# Tuning a Minibinder Against a DUF1476 Protein

The binder covers a helical surface of a DUF1476 domain-containing protein from Rhizobium, where exposed aromatic and aliphatic side chains lie among many charged ones.

Target sequence: MADLGDRKKAMEDQYFQDAERSIKLKSRMDRLLAQWIAGLIGRDDVAGYGAEITDARFKGGGDAGVLSKAISDLQAAGQNVSEQDVSAKMSEFLVEAAGQP

Starting minibinder, 89 residues: SSSFLSLEERPASEEQKKEINEMLEEVLKKSGDKEVKKLVKEFKKIKDFTELDAQIVAKMVQDYENGKLPPSMFARLLKRKIEYILKRQ

The predicted pose of the binder on its target:
Amino acid sequence: MADLGDRKKAMEDQYFQDAERSIKLKSRMDRLLAQWIAGLIGRDDVAGYGAEITDARFKGGGDAGVLSKAISDLQAAGQNVSEQDVSAKMSEFLVEAAGQP
Amino acid sequence: SSSFLSLEERPASEEQKKEINEMLEEVLKKSGDKEVKKLVKEFKKIKDFTELDAQIVAKMVQDYENGKLPPSMFARLLKRKIEYILKRQ
């Protein structure tokens, strides 16, 4: 019979494993999204733009912060994109990110 | 050439460190749990941590503030994170 301490440690291990998996998956998605947007807005510093996307995730409560920044940057560059268009691209990139090793 | 090692090796940016500090200050102001406050103060003494560390801690704080982590579990997770970071040196 497993004791209570072993069960708590297993729950904590699962929390960290899930968190790391999710964070790494979202990091890959953010990189793909940043490459796509940087191309559309003419941003040559793709790595720097990627850092801005990651920062938006950190400050803006996750996907919502990234979506808001993406829409704002695209609109500021004169791109006529809807929130639905950007959300669809994020979903496509999430699938692509999930397929990476 | 996997990018996963970069998150684990890259230092947290100054912006990420600032955001983590602000999140932890809010926990100190709002939490009534003595163990949580003690461990938050201990984490704030750590100067060097990675981007992955920062994102995990941010998630832990968000989960705690949203009621997804009870105080005892948040404290245990934070203690383990502190120990991991200090041991890695």
């Amino acid at each position: 019979m497993a004791d209570l301490g072993d069960r708590k440690k297993a729950m904590e291990d699962q929390y960290f494993q899930d968190a790391e998996r999710s964070i790494k998956l979202k990091s890959r998605m953010d990189r793909l999204l940043a490459q796509w947007i940087a191309g559309l807005i003419g941003r040559d510093d793709v790595a720097g733009y990627g850092a801005e996307i990651t920062d938006a995730r950190f400050k803006g409560g996750g996907d919502a912060g990234v979506l808001s920044k993406a829409i704002s940057d695209l609109q500021a560059a004169g791109q006529n994109v809807s929130e639905q268009d950007v959300s669809a691209k994020m979903s496509e990139f999430l699938v692509e990110a999930a397929g990476q090793p | 050439s996997s990018s996963f090692l970069s998150l684990e090796e890259r230092p947290a940016s100054e912006e990420q460190k600032k955001e983590i500090n602000e999140m932890l200050e809010e926990v100190l102001k709002k939490s009534g749990d003595k163990e949580v406050k003690k461990l938050v103060k201990e984490f704030k003494k750590i100067k060097d941590f990675t981007e992955l560390d920062a994102q995990i801690v941010a998630k832990m704080v968000q989960d705690y503030e949203n009621g997804k982590l009870p105080p005892s579990m948040f404290a245990r997770l934070l203690k383990r994170k502190i120990e991991y970071i200090l041991k890695r040196q």

All structures and binding outcomes here are computed predictions, not measurements.

Binder helices 1 and 3 meet around target Phe58. Helix 3 continues past target Ile23 to Tyr15, while helix 4 faces target Glu12 and Phe16. Each trial mutates the current lead, meaning the best design so far, and is compared with it.

## Trial 1: L7V/E15L/I56L

Binder Leu7, in the opening loop, touches target Lys24 and Ser27. Glu15 in helix 1 pairs with target Lys59 but sits near Asp55, and Ile56 in helix 3 contacts target Phe16 and Ile23.

Applied to this binder, the mutations are predicted to benefit binding, and all three enter the current lead. Val7 adds target Ile23, Leu15 rests against target Lys59, and Leu56 covers target Ala19, Glu20 and Ile23. Relieved charge repulsion and better packing may both contribute.

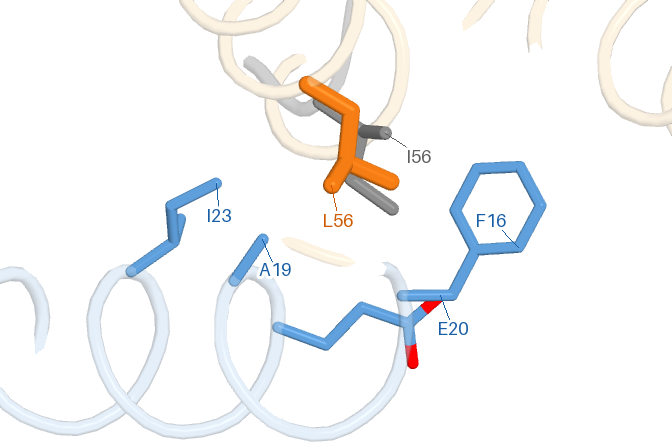
I56L, with the old side chain gray, the new one orange, and target Phe16, Ala19, Glu20 and Ile23 blue. Dashes in these pictures mark polar contacts in a single prediction; the text goes by what most predictions agree on, which may be fewer bonds.

## Trial 2: S2R/M60Q/L77H

Binder loop residue Ser2 has no steady partner. Met60 in helix 3 touches target Tyr15, and Leu77 in helix 4 lies against target Glu12, Tyr15 and Phe16.

Relative to the current lead, this set is likely detrimental and is dropped. His77 hydrogen-bonds to the backbone of target Glu12, but Gln60 only grazes the two rings, and Arg2 merely brushes target Arg31. Polar side chains probably suit the aromatic patch less well.

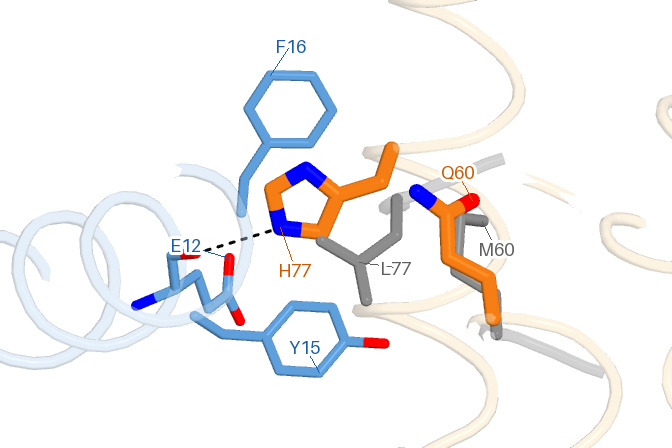
L77H and M60Q beside target Glu12, Tyr15 and Phe16.

## Trial 3: E8Y/Q16N/E51S

Binder loop residue Glu8 forms a salt bridge with target Lys24. Gln16 in helix 1 hydrogen-bonds to target Asp55 and touches Phe58, while Glu51 in helix 3 skims target Thr54.

The computed binding call is a loss, so the current lead stays. Tyr8 trades the salt bridge for a backbone hydrogen bond, and Ser51 has no lasting contact. Neither Asn16 nor binder Ser13 now bonds to target Asp55, which may contribute.

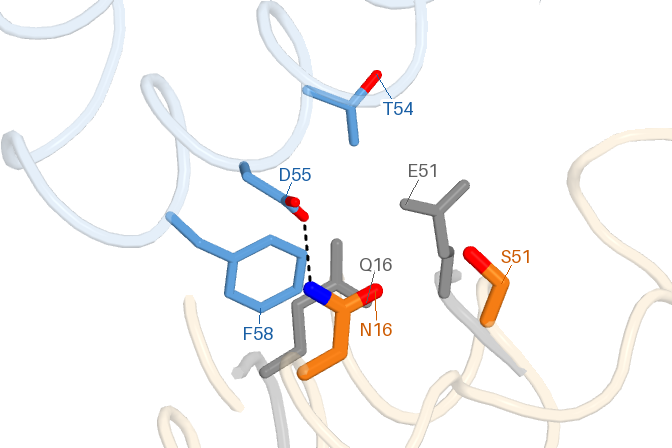
Q16N and E51S with target Thr54, Asp55 and Phe58.

## Trial 4: V7L/E8S/Q16T

Binder Val7 touches target Ile23, Lys24 and Ser27. Glu8 pairs with that lysine, and Gln16 meets target Asp55 and Phe58.

The combination is likely a setback and is discarded. Leu7 retains only target Ser27, Ser8 disengages, and Thr16 keeps target Phe58 without the hydrogen bond. The loop seems to give up contacts for nothing in return.

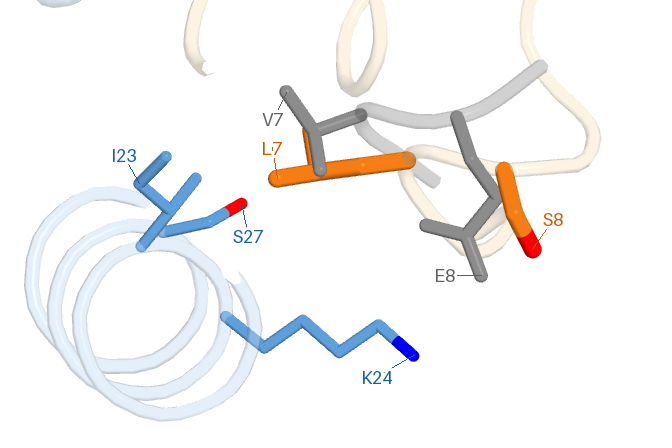
V7L and E8S near target Ile23, Lys24 and Ser27.

## Trial 5: F4M/I20W/R76Y

Binder loop residue Phe4 leans on target Arg31, Ile20 in helix 1 touches target Phe58, and Arg76 in helix 4 forms a salt bridge with target Glu12.

With these mutations, predicted binding is greatly reduced, and none is kept. Met4 adds target Ala47, but Trp20 leaves target Phe58 and Tyr76 cannot form the salt bridge. Tryptophan may be too bulky here, though its effect is not isolated.

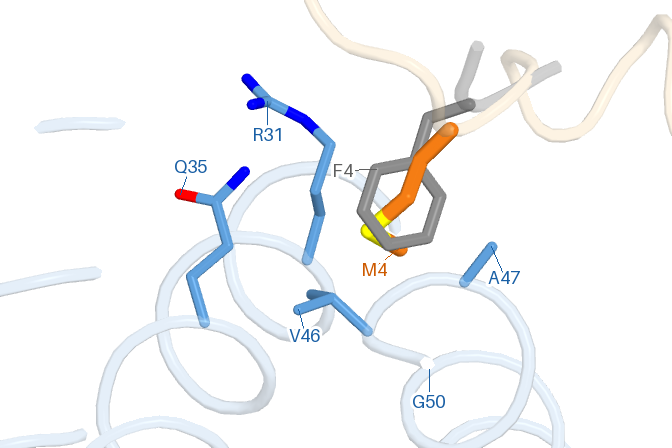
F4M with target Arg31, Gln35 and Ala47.

## Trial 6: F4Q/A54M/R76D

Binder Phe4 and Arg76 contact target Arg31 and Glu12 respectively. Ala54 in helix 3 sits against target Phe58.

These mutations are predicted to be roughly neutral, leaving the current lead in place. Gln4 loses its contact, while Met54 still touches target Phe58. Asp76 lies near the like-charged target Glu12 but pairs with target Lys8, which may compensate for the charge reversal.

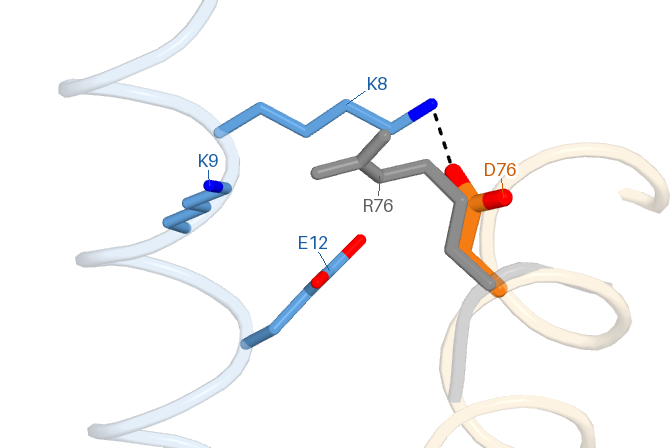
R76D among target Lys8, Lys9 and Glu12.

## Trial 7: L52I/L56A/K59M

In binder helix 3, Leu52 and Leu56 both cover target Glu20 and Ile23. Leu56 also reaches target Ala19, and binder Lys59 touches target Tyr15 and Ala19.

Against the current lead, the set is likely very detrimental and is rejected. Ile52 shifts toward target Lys24, Ala56 scarcely reaches target Ile23, and Met59 loses target Tyr15. The center of the interface is probably left underpacked.

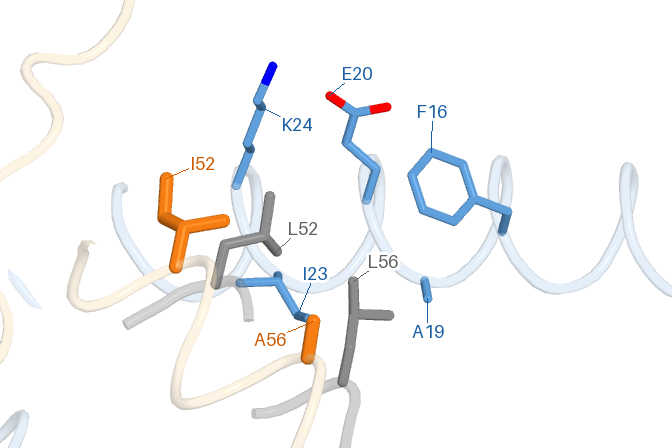
L52I and L56A facing target Ala19, Glu20, Ile23 and Lys24.

## Trial 8: S6G/A54F/L77I

Binder loop residue Ser6 brushes target Arg31, Ala54 adjoins target Phe58, and Leu77 meets target Glu12, Tyr15 and Phe16.

The modelled call is a large loss, and the current lead stands. Gly6 makes no steady contact, while Phe54 and Ile77 keep the same partners. Binder Gln16 loses target Phe58 and binder Ser13 loses target Asp55, suggesting that the new ring crowds helix 1.

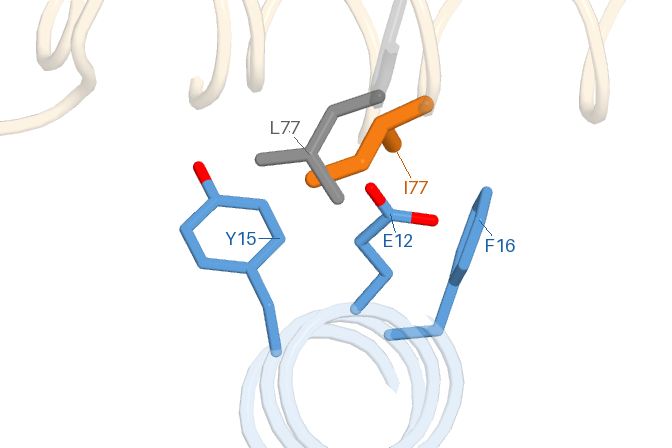
L77I against target Glu12, Tyr15 and Phe16.

## Trial 9: E51D/L56F/K81R

Binder Glu51 skims target Thr54, Leu56 covers target Ala19, Glu20 and Ile23, and Lys81 in helix 4 has no regular partner.

The result is likely a wash and is not carried forward. Asp51 changes little, Phe56 adds target Phe16, and Arg81 touches that ring and pairs with target Glu20. Binder Glu8 loses its salt bridge, perhaps offsetting these additions.

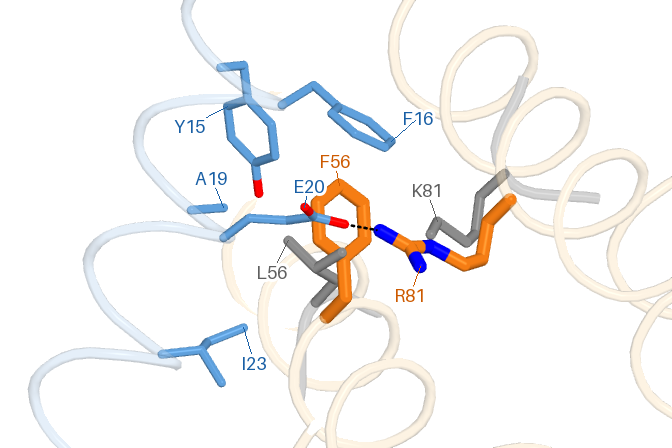
L56F and K81R with target Phe16, Ala19, Glu20 and Ile23.

## Trial 10: L5M/R10E/A54R

In the binder's opening loop, Leu5 has no stable contact and Arg10 grazes target Ser27 and Thr54. Ala54 borders target Phe58.

With these changes, binding is expected to weaken, so they are dropped. Glu10 pairs with target Arg31, which Met5 brushes. However, Arg54 hardly meets target Phe58, and binder Gln16 and Ile20 both lose it. Disturbed packing plausibly outweighs the new salt bridge.

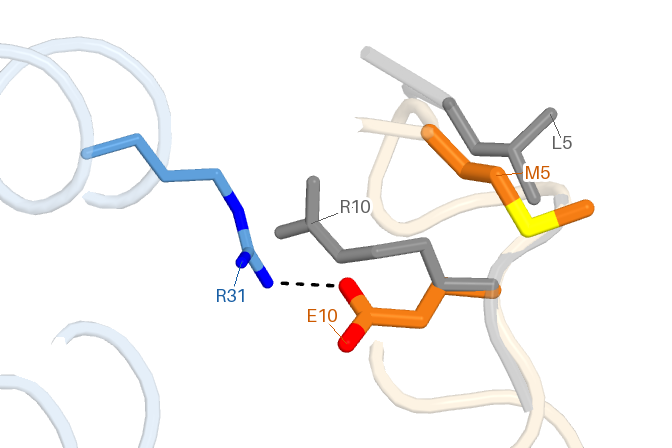
R10E and L5M near target Arg31, with the old binder laid onto the new pose.

## Trial 11: A54K/L69F/R76F

Binder Ala54 touches target Phe58, Leu69 in the loop after helix 3 touches target Tyr15, and Arg76 pairs with target Glu12.

This set is predicted to harm binding severely and is discarded. Each replacement keeps its neighbor, but Phe76 forms no salt bridge, and binder Gln16 and Ile20 again leave target Phe58. A long, charged residue at binder position 54 may disrupt that cluster.

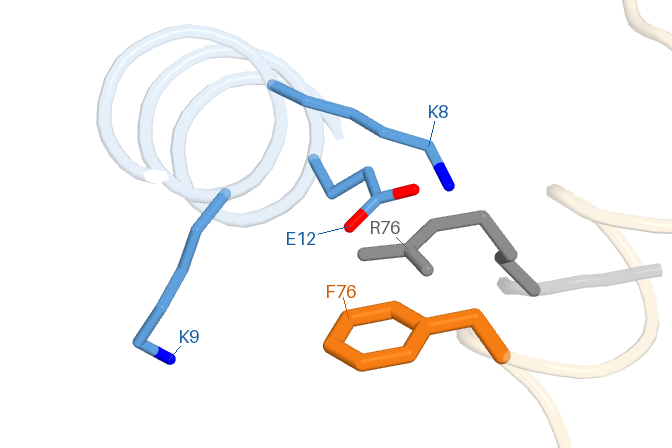
R76F beside target Lys8, Lys9 and Glu12.

## Trial 12: L15Y/L52N/L69K

Binder Leu15 contacts target Lys59, Leu52 covers target Glu20 and Ile23, and Leu69 meets target Tyr15.

Replacing these leucines is likely a setback, so they stay. Tyr15 of the binder adds target Asp55, and Lys69 keeps its partner, but Asn52 makes only glancing contacts. Less nonpolar cover over target Ile23 is one plausible cause, and binder Glu19 and Ala58 also lose target Phe58.

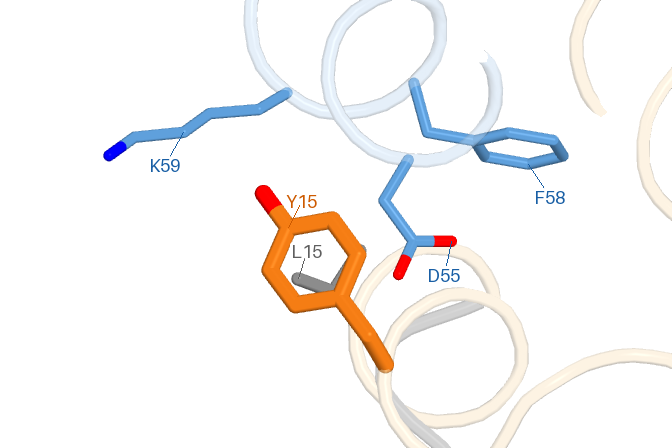
L15Y with target Asp55, Phe58 and Lys59.

## Trial 13: Q16I/Q55F/M60I

Binder Gln16 bonds to target Asp55 and touches Phe58. In helix 3, Gln55 spans target Ile23 and Phe58, and Met60 meets target Tyr15.

Relative to the current lead, these mutations are likely beneficial, and all three are adopted. Ile16 gives up the hydrogen bond but retains target Phe58. Phe55 adds target Thr54 and Arg57, and Ile60 adds target Phe16. Broader nonpolar packing probably explains the gain, although no single mutation can be credited.

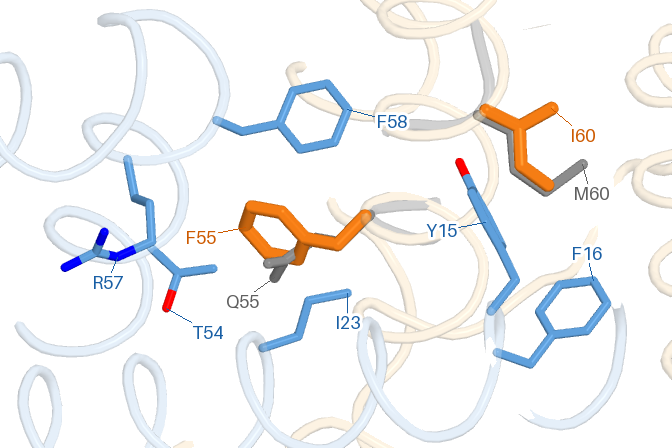
Q55F and M60I with target Tyr15, Phe16, Ile23, Thr54, Arg57 and Phe58.

## Trial 14: S2F/S3E/F4G

At the binder's N-terminus, Ser2 lacks a partner, Ser3 touches target Ala47, and Phe4 now only skims target Arg31 and Gln35.

With this set applied, predicted binding is about maintained, and the current lead is retained. Glu3 grazes target Ala47, while Phe2 and Gly4 make no steady contact. This end of the chain appears to contribute little.

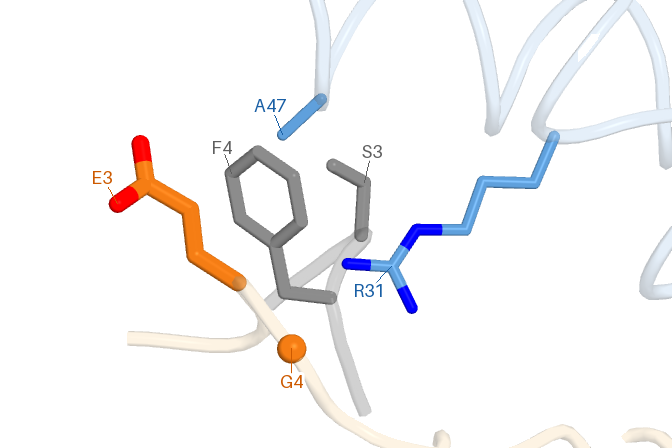
S3E and F4G near target Arg31 and Ala47, with the old binder laid onto the new pose.

## Trial 15: E8D/I16L/F55I

Binder Glu8 pairs with target Lys24, Ile16 touches target Phe58, and Phe55 spans target Ile23, Thr54, Arg57 and Phe58.

The computed call is a large loss, so nothing is kept. Leu16 still meets target Phe58, but the shorter Asp8 loses the salt bridge and Ile55 retains only target Ile23. Binder position 55 seems to need reach, which hydrophobicity alone does not supply.

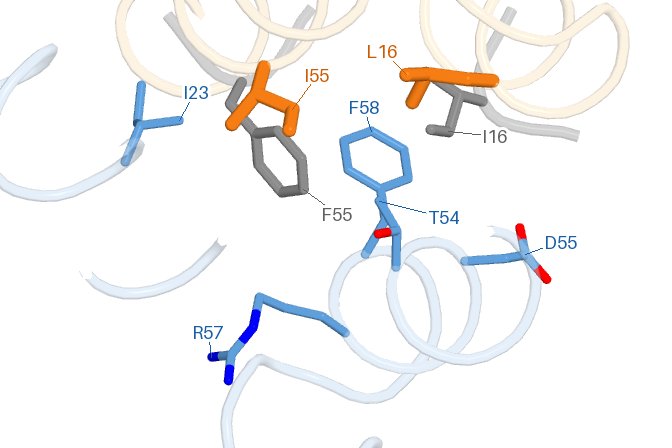
F55I and I16L with target Ile23, Thr54, Arg57 and Phe58.

## Trial 16: V7N/E8W/R80Q

Binder Val7 contacts target Lys24 and Ser27, and Glu8 pairs with that lysine. Arg80 in helix 4 forms salt bridges with target Glu12 and Asp13 and lies against Phe16.

The set is likely a setback and is not adopted. Asn7 hydrogen-bonds to target Ser27, Trp8 rests on target Lys24, and Gln80 keeps only target Phe16. Losing salt bridges in both regions is a probable cause.

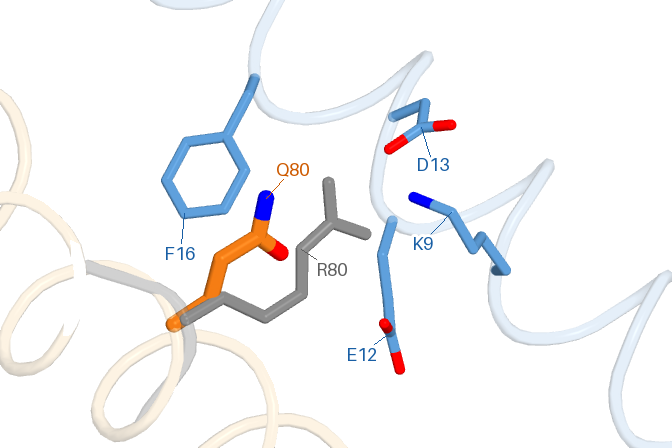
R80Q beside target Glu12, Asp13 and Phe16.

## The resulting design

The best design comes from trial 13 and carries L7V/E15L/Q16I/Q55F/I56L/M60I. It is predicted to bind far better than the start, with a confidently modelled interface.

Final sequence: SSSFLSVEERPASELIKKEINEMLEEVLKKSGDKEVKKLVKEFKKIKDFTELDAFLVAKIVQDYENGKLPPSMFARLLKRKIEYILKRQ

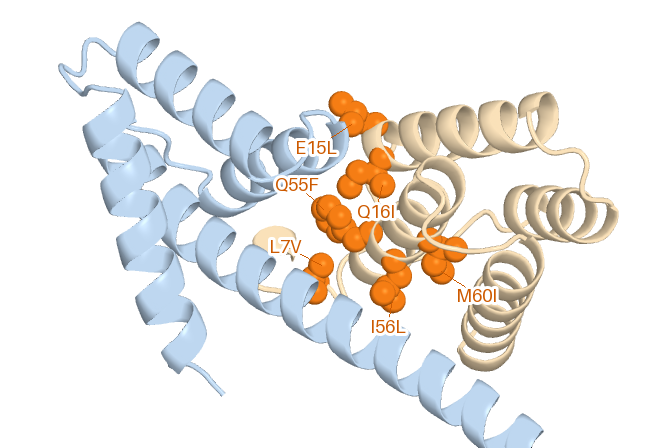
The final complex, with the target pale blue, the binder pale orange and side chains that differ from the start as orange spheres.

## What this target wants

The predictions favor a nonpolar center with charged edges, though grouped mutations make each preference an inference. Around target Phe58, they favor binder Ile16, Ile20, a small Ala54 and an aromatic Phe55. Target Ile23 suits sizeable hydrophobic residues at binder positions 52 and 56, while target Tyr15 and Phe16 suit binder Ile60 and Leu77. At the edges, the favored design keeps binder Glu8 opposite target Lys24, and binder Arg76 and Arg80 at the acidic patch of target Glu12 and Asp13.

The predictions argue against shrinking the central residues or making them polar, and against aromatic or basic residues at binder position 54, tryptophan at 20 and aromatics at 76. Changes at the extreme N-terminus appear to offer little, and a new peripheral bond is unlikely to repay lost packing around target Phe58.